The starting design is a 126-residue nanobody set against the large ribosomal subunit protein bL17 of Synechococcus sp.

Target: MRHRRRTPHLNKPADQRKALMRALTTALLREGRITTTKARAKAIRATTEKMITLAKDGSLAARRQALAYIYDKELVRSLFEQAPERYRDRPGGYTRILRTVRRRGDGAEMAVIELV

Starting binder: QVQLVETGGGLVQPGGSLRLSCTASGFTLNSYGKRWVRQAPGKGLEWLSGIYAFGSTTTYADSVKGRFTISRDNAKNTLYLQMNSLQPDDTAVYFCAAPGYDFDLGRYSRSGIGYWGQGTQVTVSS

Folding the sequences together gives this model.
């Protein structure tokens, strides 16, 4: 008897977490400032700063790596055009996390994360 | 301290033009995603146009595409909205915002974390 698996398991916990991290990083780079849980804000700090470091590098390899993570091609283009000038004299620390009030429903610790 | 102040609203005839300005103080506007939003009488907020934090990408709602143009002057810390071909249904209070985007709710919020102006009235009347 033949088993057919027609659909990839797109809802696996690991795939959902990867998609969440990409979406959060994209939102932060688009908006410059977002509110989310403290845990999520801490988790995307590294990926967001990595994207900015890639943009400062500016090489074709760096651009391909950024495009593999951020699906918004116009955002990547803008990031690579603007980040070298914006962060010229800053070697790192491109994000800042600020505490805010707990979420009403579940009391989750919330934070604002913003680009410097 | 931290402020967004809109100017340039007023009364205009149908087919007319206005240019709205929004000046930020106490923070650098170019560091944030920035938006124009309007609220017509008795209606909810309508997100019209925006520029990403990196300043190159502009977005427009279908209702204003081709008629409105967002721009900025970073030296003046100012955001602009050029509004052409105005019609009576463009009548609203127009807000400038560097809004708090709540990722978990998937929406912008007027409350809490974002920066919002007090708004400027635009009235299009024949």
């Amino acid at each position: 008897m033949r088993h057919r698996r027609r659909t990839p398991h797109l809802n696996k916990p690991a795939d959902q977490r990867k998609a969440l991290m990409r979406a959060l990083t994209t939102a932060l780079l688009r908006e410059g400032r977002i509110t989310t849980t403290k845990a999520r804000a801490k988790a995307i700090r590294a990926t967001t700063e990595k994207m900015i470091t890639l943009a400062k590098d500016g090489s074709l390899a760096a651009r391909r790596q950024a495009l593999a993570y951020i699906y918004d091609k116009e955002l990547v283009r803008s990031l690579f055009e603007q980040a070298p000038e914006r962060y010229r004299d800053r070697p790192g620390g491109y994000t800042r996390i600020l505490r805010t009030v707990r979420r009403r429903g579940d009391g989750a610790e919330m934070a604002v994360i913003e680009l410097v | 301290q931290v402020q967004l102040v809109e100017t340039g609203g007023g009364l205009v005839q149908p087919g007319g033009s206005l240019r709205l300005s929004c000046t930020a103080s106490g923070f650098t506007l170019n560091s944030y995603g920035k938006r124009w939003v309007r609220q017509a009488p008795g209606k909810g907020l309508e997100w019209l146009s925006g520029i990403y934090a990196f300043g190159s990408t502009t977005t427009y709602a279908d209702s204003v595409k081709g008629r409105f143009t967002i721009s900025r002057d970073n030296a003046k810390n100012t955001l602009y909205l050029q509004m052409n071909s105005l019609q009576p249904d463009d009548t609203a209070v127009y807000f400038c915002a560097a809004p708090g985007y709540d990722f978990d709710l998937g929406r912008y919020s007027r409350s809490g974390i974002g920066y919002w102006g007090q708004g400027t009235q635009v009235t299009v009347s024949s």

Numbering runs sequentially along each chain, with no antibody scheme. All structures here are modelled, and every outcome is a prediction drawn from them rather than a measurement.

The binder's CDR1 and CDR2 gather around target Arg30 and Glu31, with binder Phe54 lying against the helix that carries target Leu79 and Gln82. In CDR3, Tyr101 and Phe103 make backbone hydrogen bonds with the target strand at Thr35, while binder Asp104 pairs with two target arginines.

## Step 1: Ala53 and Phe103

Binder Ala53, backbone-bonded to target Arg30, becomes Asn, and binder Phe103, resting on target Leu20, Ala23, Leu24 and Ala27, becomes Leu. Against the start, the pair is predicted to make a poorer binder. Asn53 adds a bond to target Leu29, but Leu103 keeps only Leu24, and both backbone bonds to target Thr35 disappear. The CDR3 losses probably outweigh the new bond.

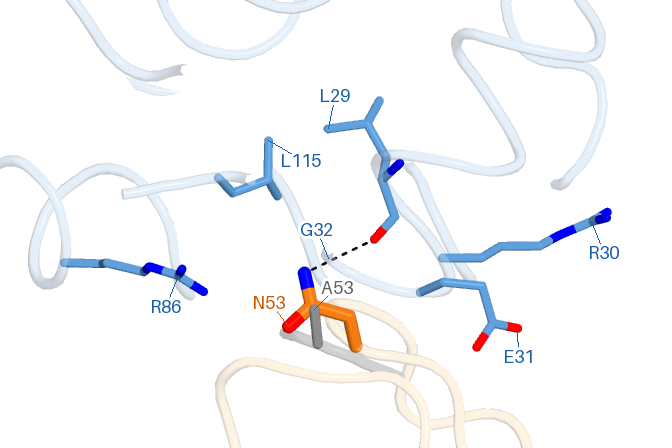
Ala53 to Asn near target Leu29, Arg30 and Glu31, with the old side chain gray, the new one orange and the target blue. Each close-up shows one of several predicted models, with close polar atoms joined by dashes; only those that persist from model to model count as bonds in the text.

## Step 2: Ser31

Binder Ser31, whose backbone bonds to target Arg86, becomes Asn. I read this as a predicted gain for binding, and it is carried forward. Asn31 lies against Arg86 in place of that bond, so the larger polar side chain may cover the arginine better.

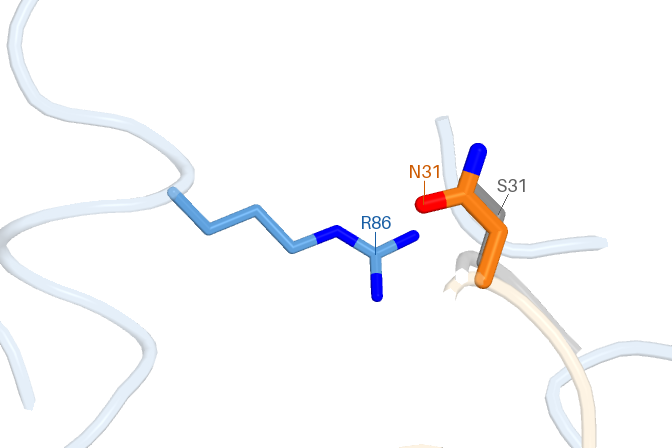
Ser31 to Asn beside target Arg86.

## Step 3: Phe54

Binder Phe54, touching target Leu29, Leu79, Leu115 and nearby helix residues, becomes His. Introducing it lowers the predicted affinity. His54 hydrogen-bonds to target Arg86 but leaves Leu29, Ala83 and Leu115, perhaps a poor trade for a polar ring held against the helix.

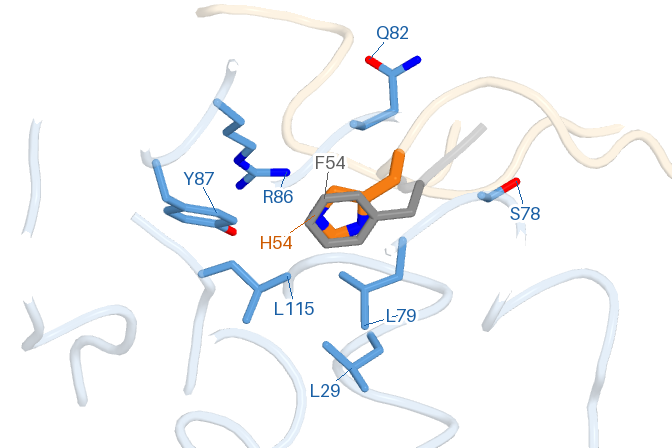
Phe54 to His among target Leu29, Leu79, Gln82 and Arg86.

## Step 4: Gly55

Binder Gly55, grazing target Ser78 and Gln82, becomes Arg. When you put it in, predicted affinity falls. Arg55 forms salt bridges with target Asp72 and Glu74, but approaches target Arg30, and binder Phe54 loses some packing. Repulsion and displacement plausibly cost more than the bridges return.

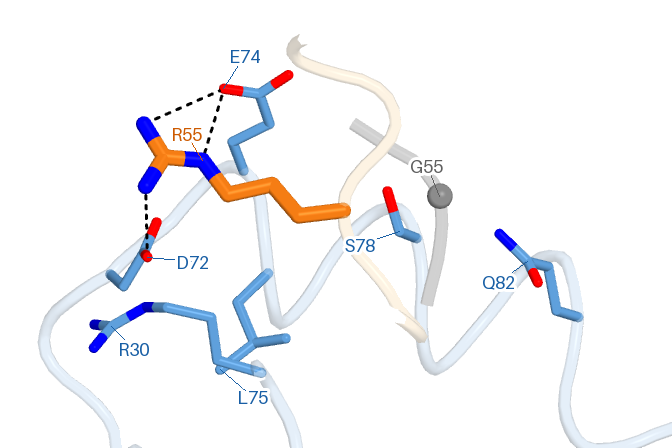
Gly55 to Arg near target Arg30, Asp72 and Glu74.

## Step 5: Pro99 and Asp104

Binder Pro99, without a lasting contact, becomes Gly, and Asp104, bonded to target Thr36, Arg40 and Arg103, becomes Glu. With both in place, modelled binding is stronger than for the best design so far, and both stay. Glu104 keeps the Thr36 and Arg40 bonds and adds packing against target Thr37 and Arg40. Longer reach may help, as may freeing the loop from proline; this step cannot separate them.

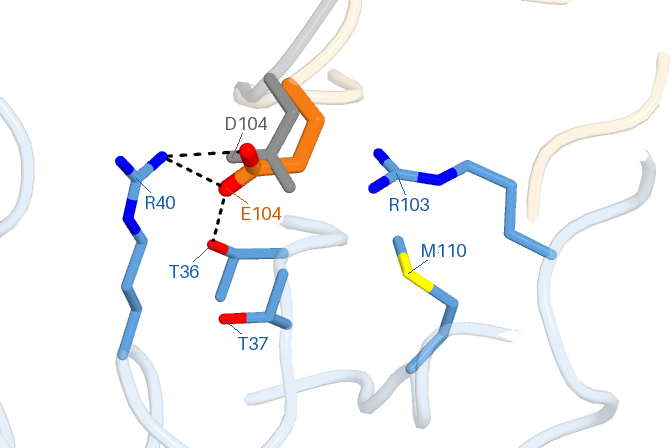
Asp104 to Glu with target Thr36, Thr37, Arg40 and Arg103.

## Step 6: Gly33 and Phe103

Binder Gly33, backbone-bonded to target Glu31, becomes Phe, and binder Phe103, on its hydrophobic helix patch, becomes Leu. The pair is predicted to leave a far poorer binder. Phe33 keeps its bond and leans on Glu31, while Leu103 loses target Leu20, Ala23 and Ala27. Both designs with Leu103 suffer, suggesting that it underfills the patch, though neither tests it alone.

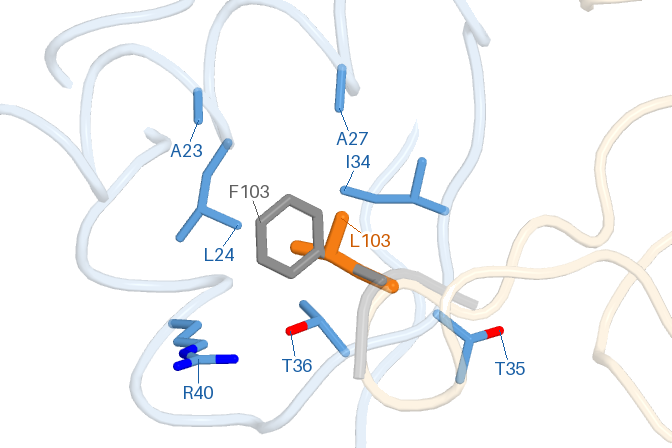
Phe103 to Leu by target Ala23, Leu24, Ala27 and Thr36.

## Step 7: Asp102

Binder Asp102, resting on target Thr35, becomes Tyr. As I see it, this is a non-event for predicted binding, so Asp stays. Tyr102 keeps Thr35 and reaches target Met110, which suggests that the charge is dispensable and extra contact buys little here.

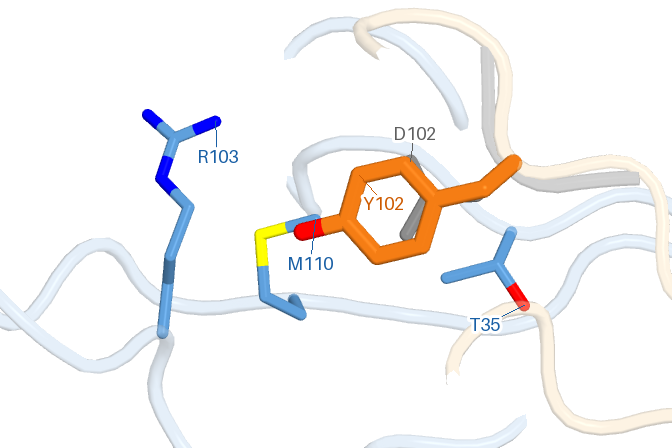
Asp102 to Tyr near target Thr35 and Met110.

## Step 8: Tyr101 and Tyr108

Binder Tyr101, against target Glu31 and Ile34, and binder Tyr108, hydrogen-bonded to that glutamate, both become Trp. Introducing them leaves computed affinity about unchanged, and neither is kept. Trp101 reproduces the old contacts, while Trp108 touches Glu31 without the hydrogen bond. Another large aromatic apparently serves at both sites.

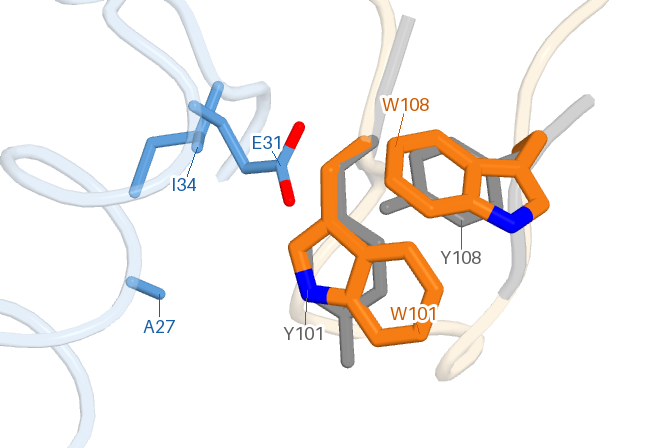
Tyr101 to Trp and Tyr108 to Trp with target Ala27, Glu31 and Ile34.

## Step 9: Gly99

Binder Gly99, just brushing target Glu31 and Arg33, becomes Asn. When you make this change, expected affinity falls. Asn99 finds no stable partner, and binder Tyr115 loses its hydrogen bond to Arg33. The amide may be too bulky or polar for this spot.

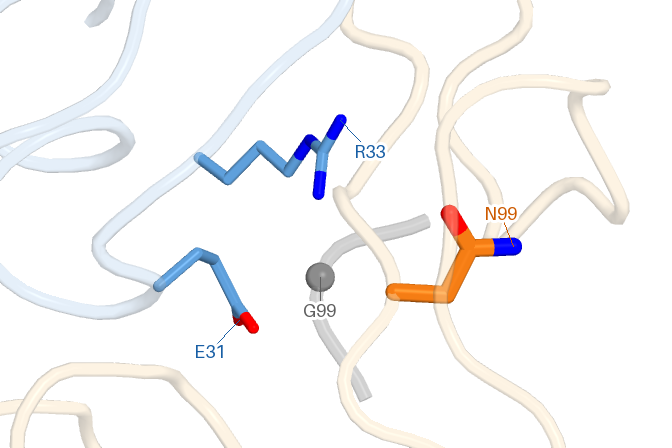
Gly99 to Asn near target Glu31 and Arg33.

## Step 10: Phe54

Binder Phe54, now against target Ser78, Leu79, Gln82 and Leu115, becomes Gln. With it in place, predicted binding is about the same, and Phe stays. Gln54 only skims the helix, so the ring's packing seems dispensable. The contacts do not explain why Gln is tolerated when His is not.

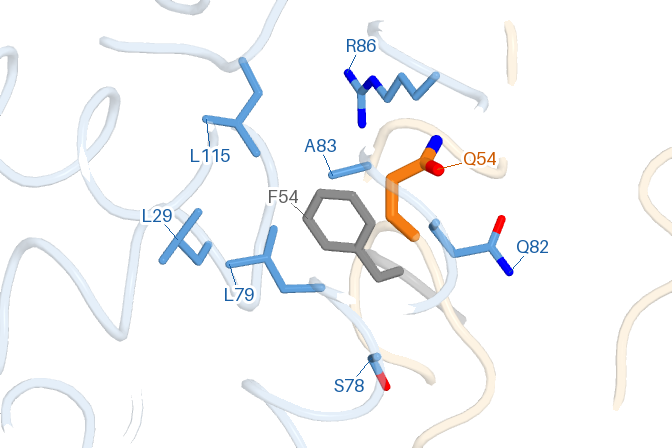
Phe54 to Gln beside target Ser78, Leu79, Gln82 and Arg86.

## Step 11: Tyr101 and Asp102

Binder Tyr101, on target Glu31 and Ile34, becomes Asn, and binder Asp102, on target Thr35, becomes Leu. Against the best design so far, this is predicted to be a far poorer binder. Neither new residue holds the target firmly, and both backbone bonds to Thr35 go. The loop seems to slip off the strand, through either change or both.

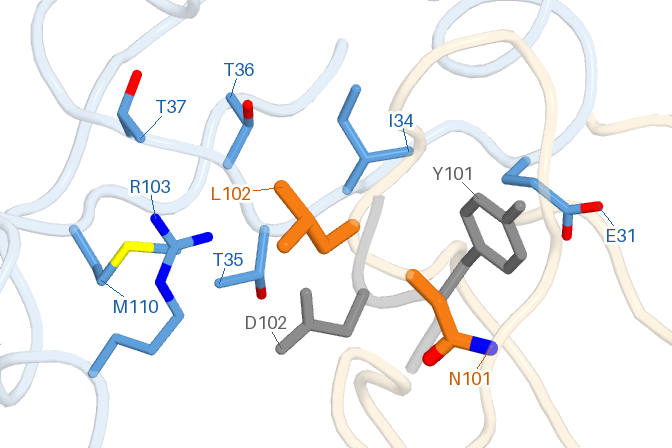
Tyr101 to Asn and Asp102 to Leu near target Glu31, Ile34 and Thr35.

## Step 12: Asp102 and Glu104

Binder Asp102 and Glu104, which respectively touch target Thr35 and form a salt bridge with target Arg40, both become Gln. I see a large predicted loss for binding. Gln102 disengages, Gln104 merely grazes target Arg103, and binder Phe103 loses its backbone bond. Since position 102 tolerates uncharged Tyr, the missing charge at 104 is the likelier cause.

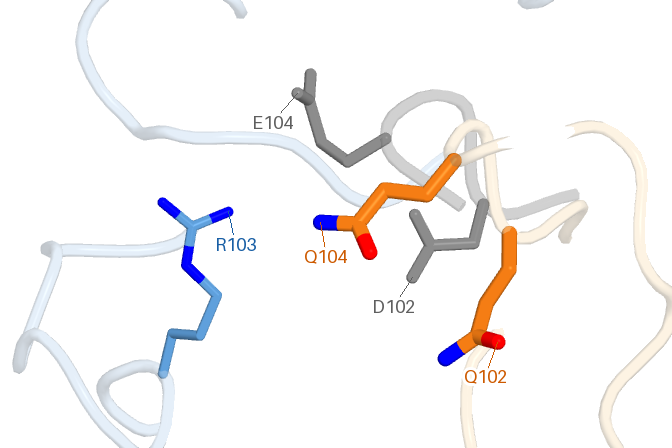
Glu104 to Gln and Asp102 to Gln near target Arg103, with the old binder laid onto the new pose.

## Step 13: Asp102

Binder Asp102, against target Thr35, becomes Pro. Introducing it sharply decreases predicted affinity. Pro102 makes no lasting contact, and both its neighbours lose their backbone bonds to Thr35. Proline's constrained ring probably prevents the conformation that strand pairing needs.

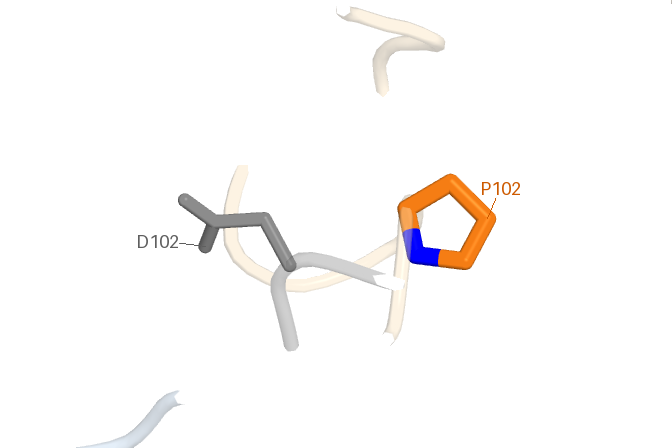
Asp102 to Pro, with the old binder laid onto the new pose.

## Step 14: Gly55 and Ile113

Binder Gly55, grazing target Gln82, becomes Asn, and binder Ile113, contacting target Arg33 and Val112, becomes Met. When you put both in, modelled affinity holds, and neither is kept. Asn55 stays peripheral, while Met113 preserves the old contacts and adds target Thr100, apparently an even exchange of hydrophobic side chains.

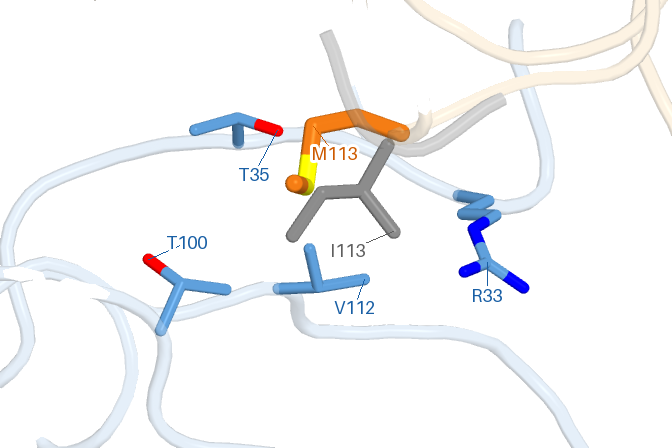
Ile113 to Met with target Arg33, Thr100 and Val112.

## Step 15: Asn30 and Tyr101

Binder Asn30, lightly touching target Gln82, becomes Leu, and binder Tyr101, on target Glu31 and Ile34, becomes Met. With these in place, predicted binding is weaker. Leu30 makes no firm contact, while Met101 retains the tyrosine's partners. A flexible chain may pack less well than a ring, but the contacts do not settle which change matters.

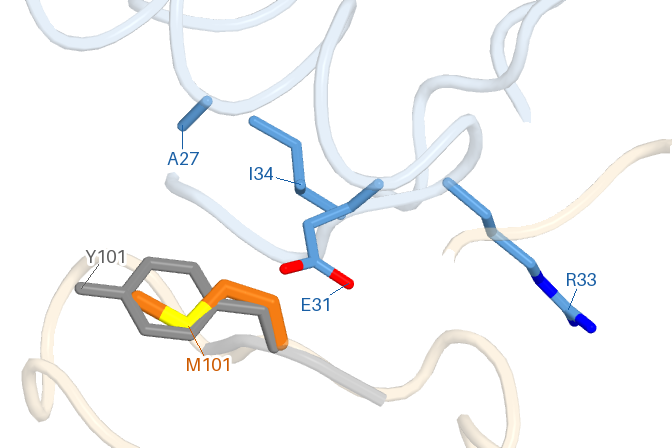
Tyr101 to Met near target Glu31 and Ile34.

## Step 16: Thr57 and Gly99

Binder Thr57, skimming target Glu74 and Ser78, and binder Gly99, skimming target Glu31 and Arg33, both become Ala. The pair is predicted to make a better binder and is kept. Ala57 has no settled contact, but neighbouring Ser56 now meets target Leu75, and binder Ala99 and Ile113 pack against Arg33. A methyl at 99 may fit where Asn does not, although either change could be responsible.

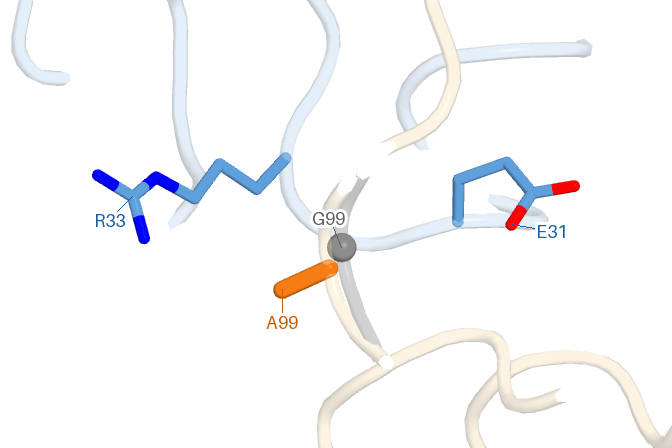
Gly99 to Ala beside target Glu31 and Arg33.

## What the target wants

The best design overall: QVQLVETGGGLVQPGGSLRLSCTASGFTLNNYGKRWVRQAPGKGLEWLSGIYAFGSATTYADSVKGRFTISRDNAKNTLYLQMNSLQPDDTAVYFCAAAGYDFELGRYSRSGIGYWGQGTQVTVSS

It carries Ser31 to Asn, Thr57 to Ala, Pro99 to Ala and Asp104 to Glu. It is predicted to bind far better than the start, with a confidently modelled interface.

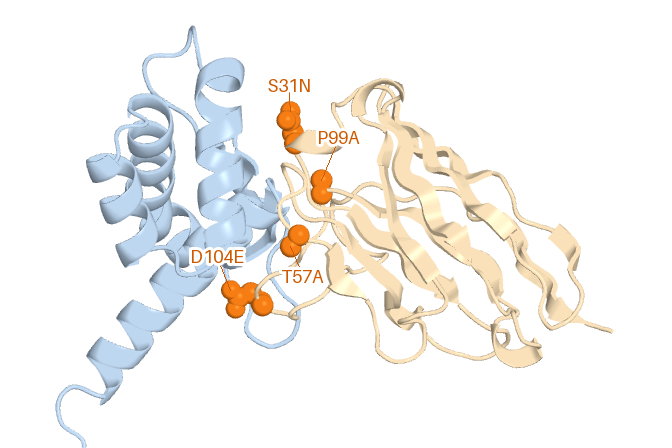
The final complex, with the target pale blue, the binder pale orange and the side chains that differ from the start as orange spheres.

Above all, the predictions favor a CDR3 whose backbone pairs with target Thr35. That binder loop does best with an aromatic at 101 over target Glu31 and Ile34, Phe at 103 on the hydrophobic helix face, and an acid at 104 facing target Arg40 and Arg103. They also favor a small residue at binder 99 beside target Arg33, and Asn at binder 31 against target Arg86.

There is some latitude in the binder, with Gln at 54, Tyr at 102 and Met at 113 appearing in designs of similar predicted affinity. The models disfavor Pro at 102, Asn at 99, His at 54 and Arg at 55, and, on the evidence of paired changes, shrinking Phe103 or neutralizing Glu104.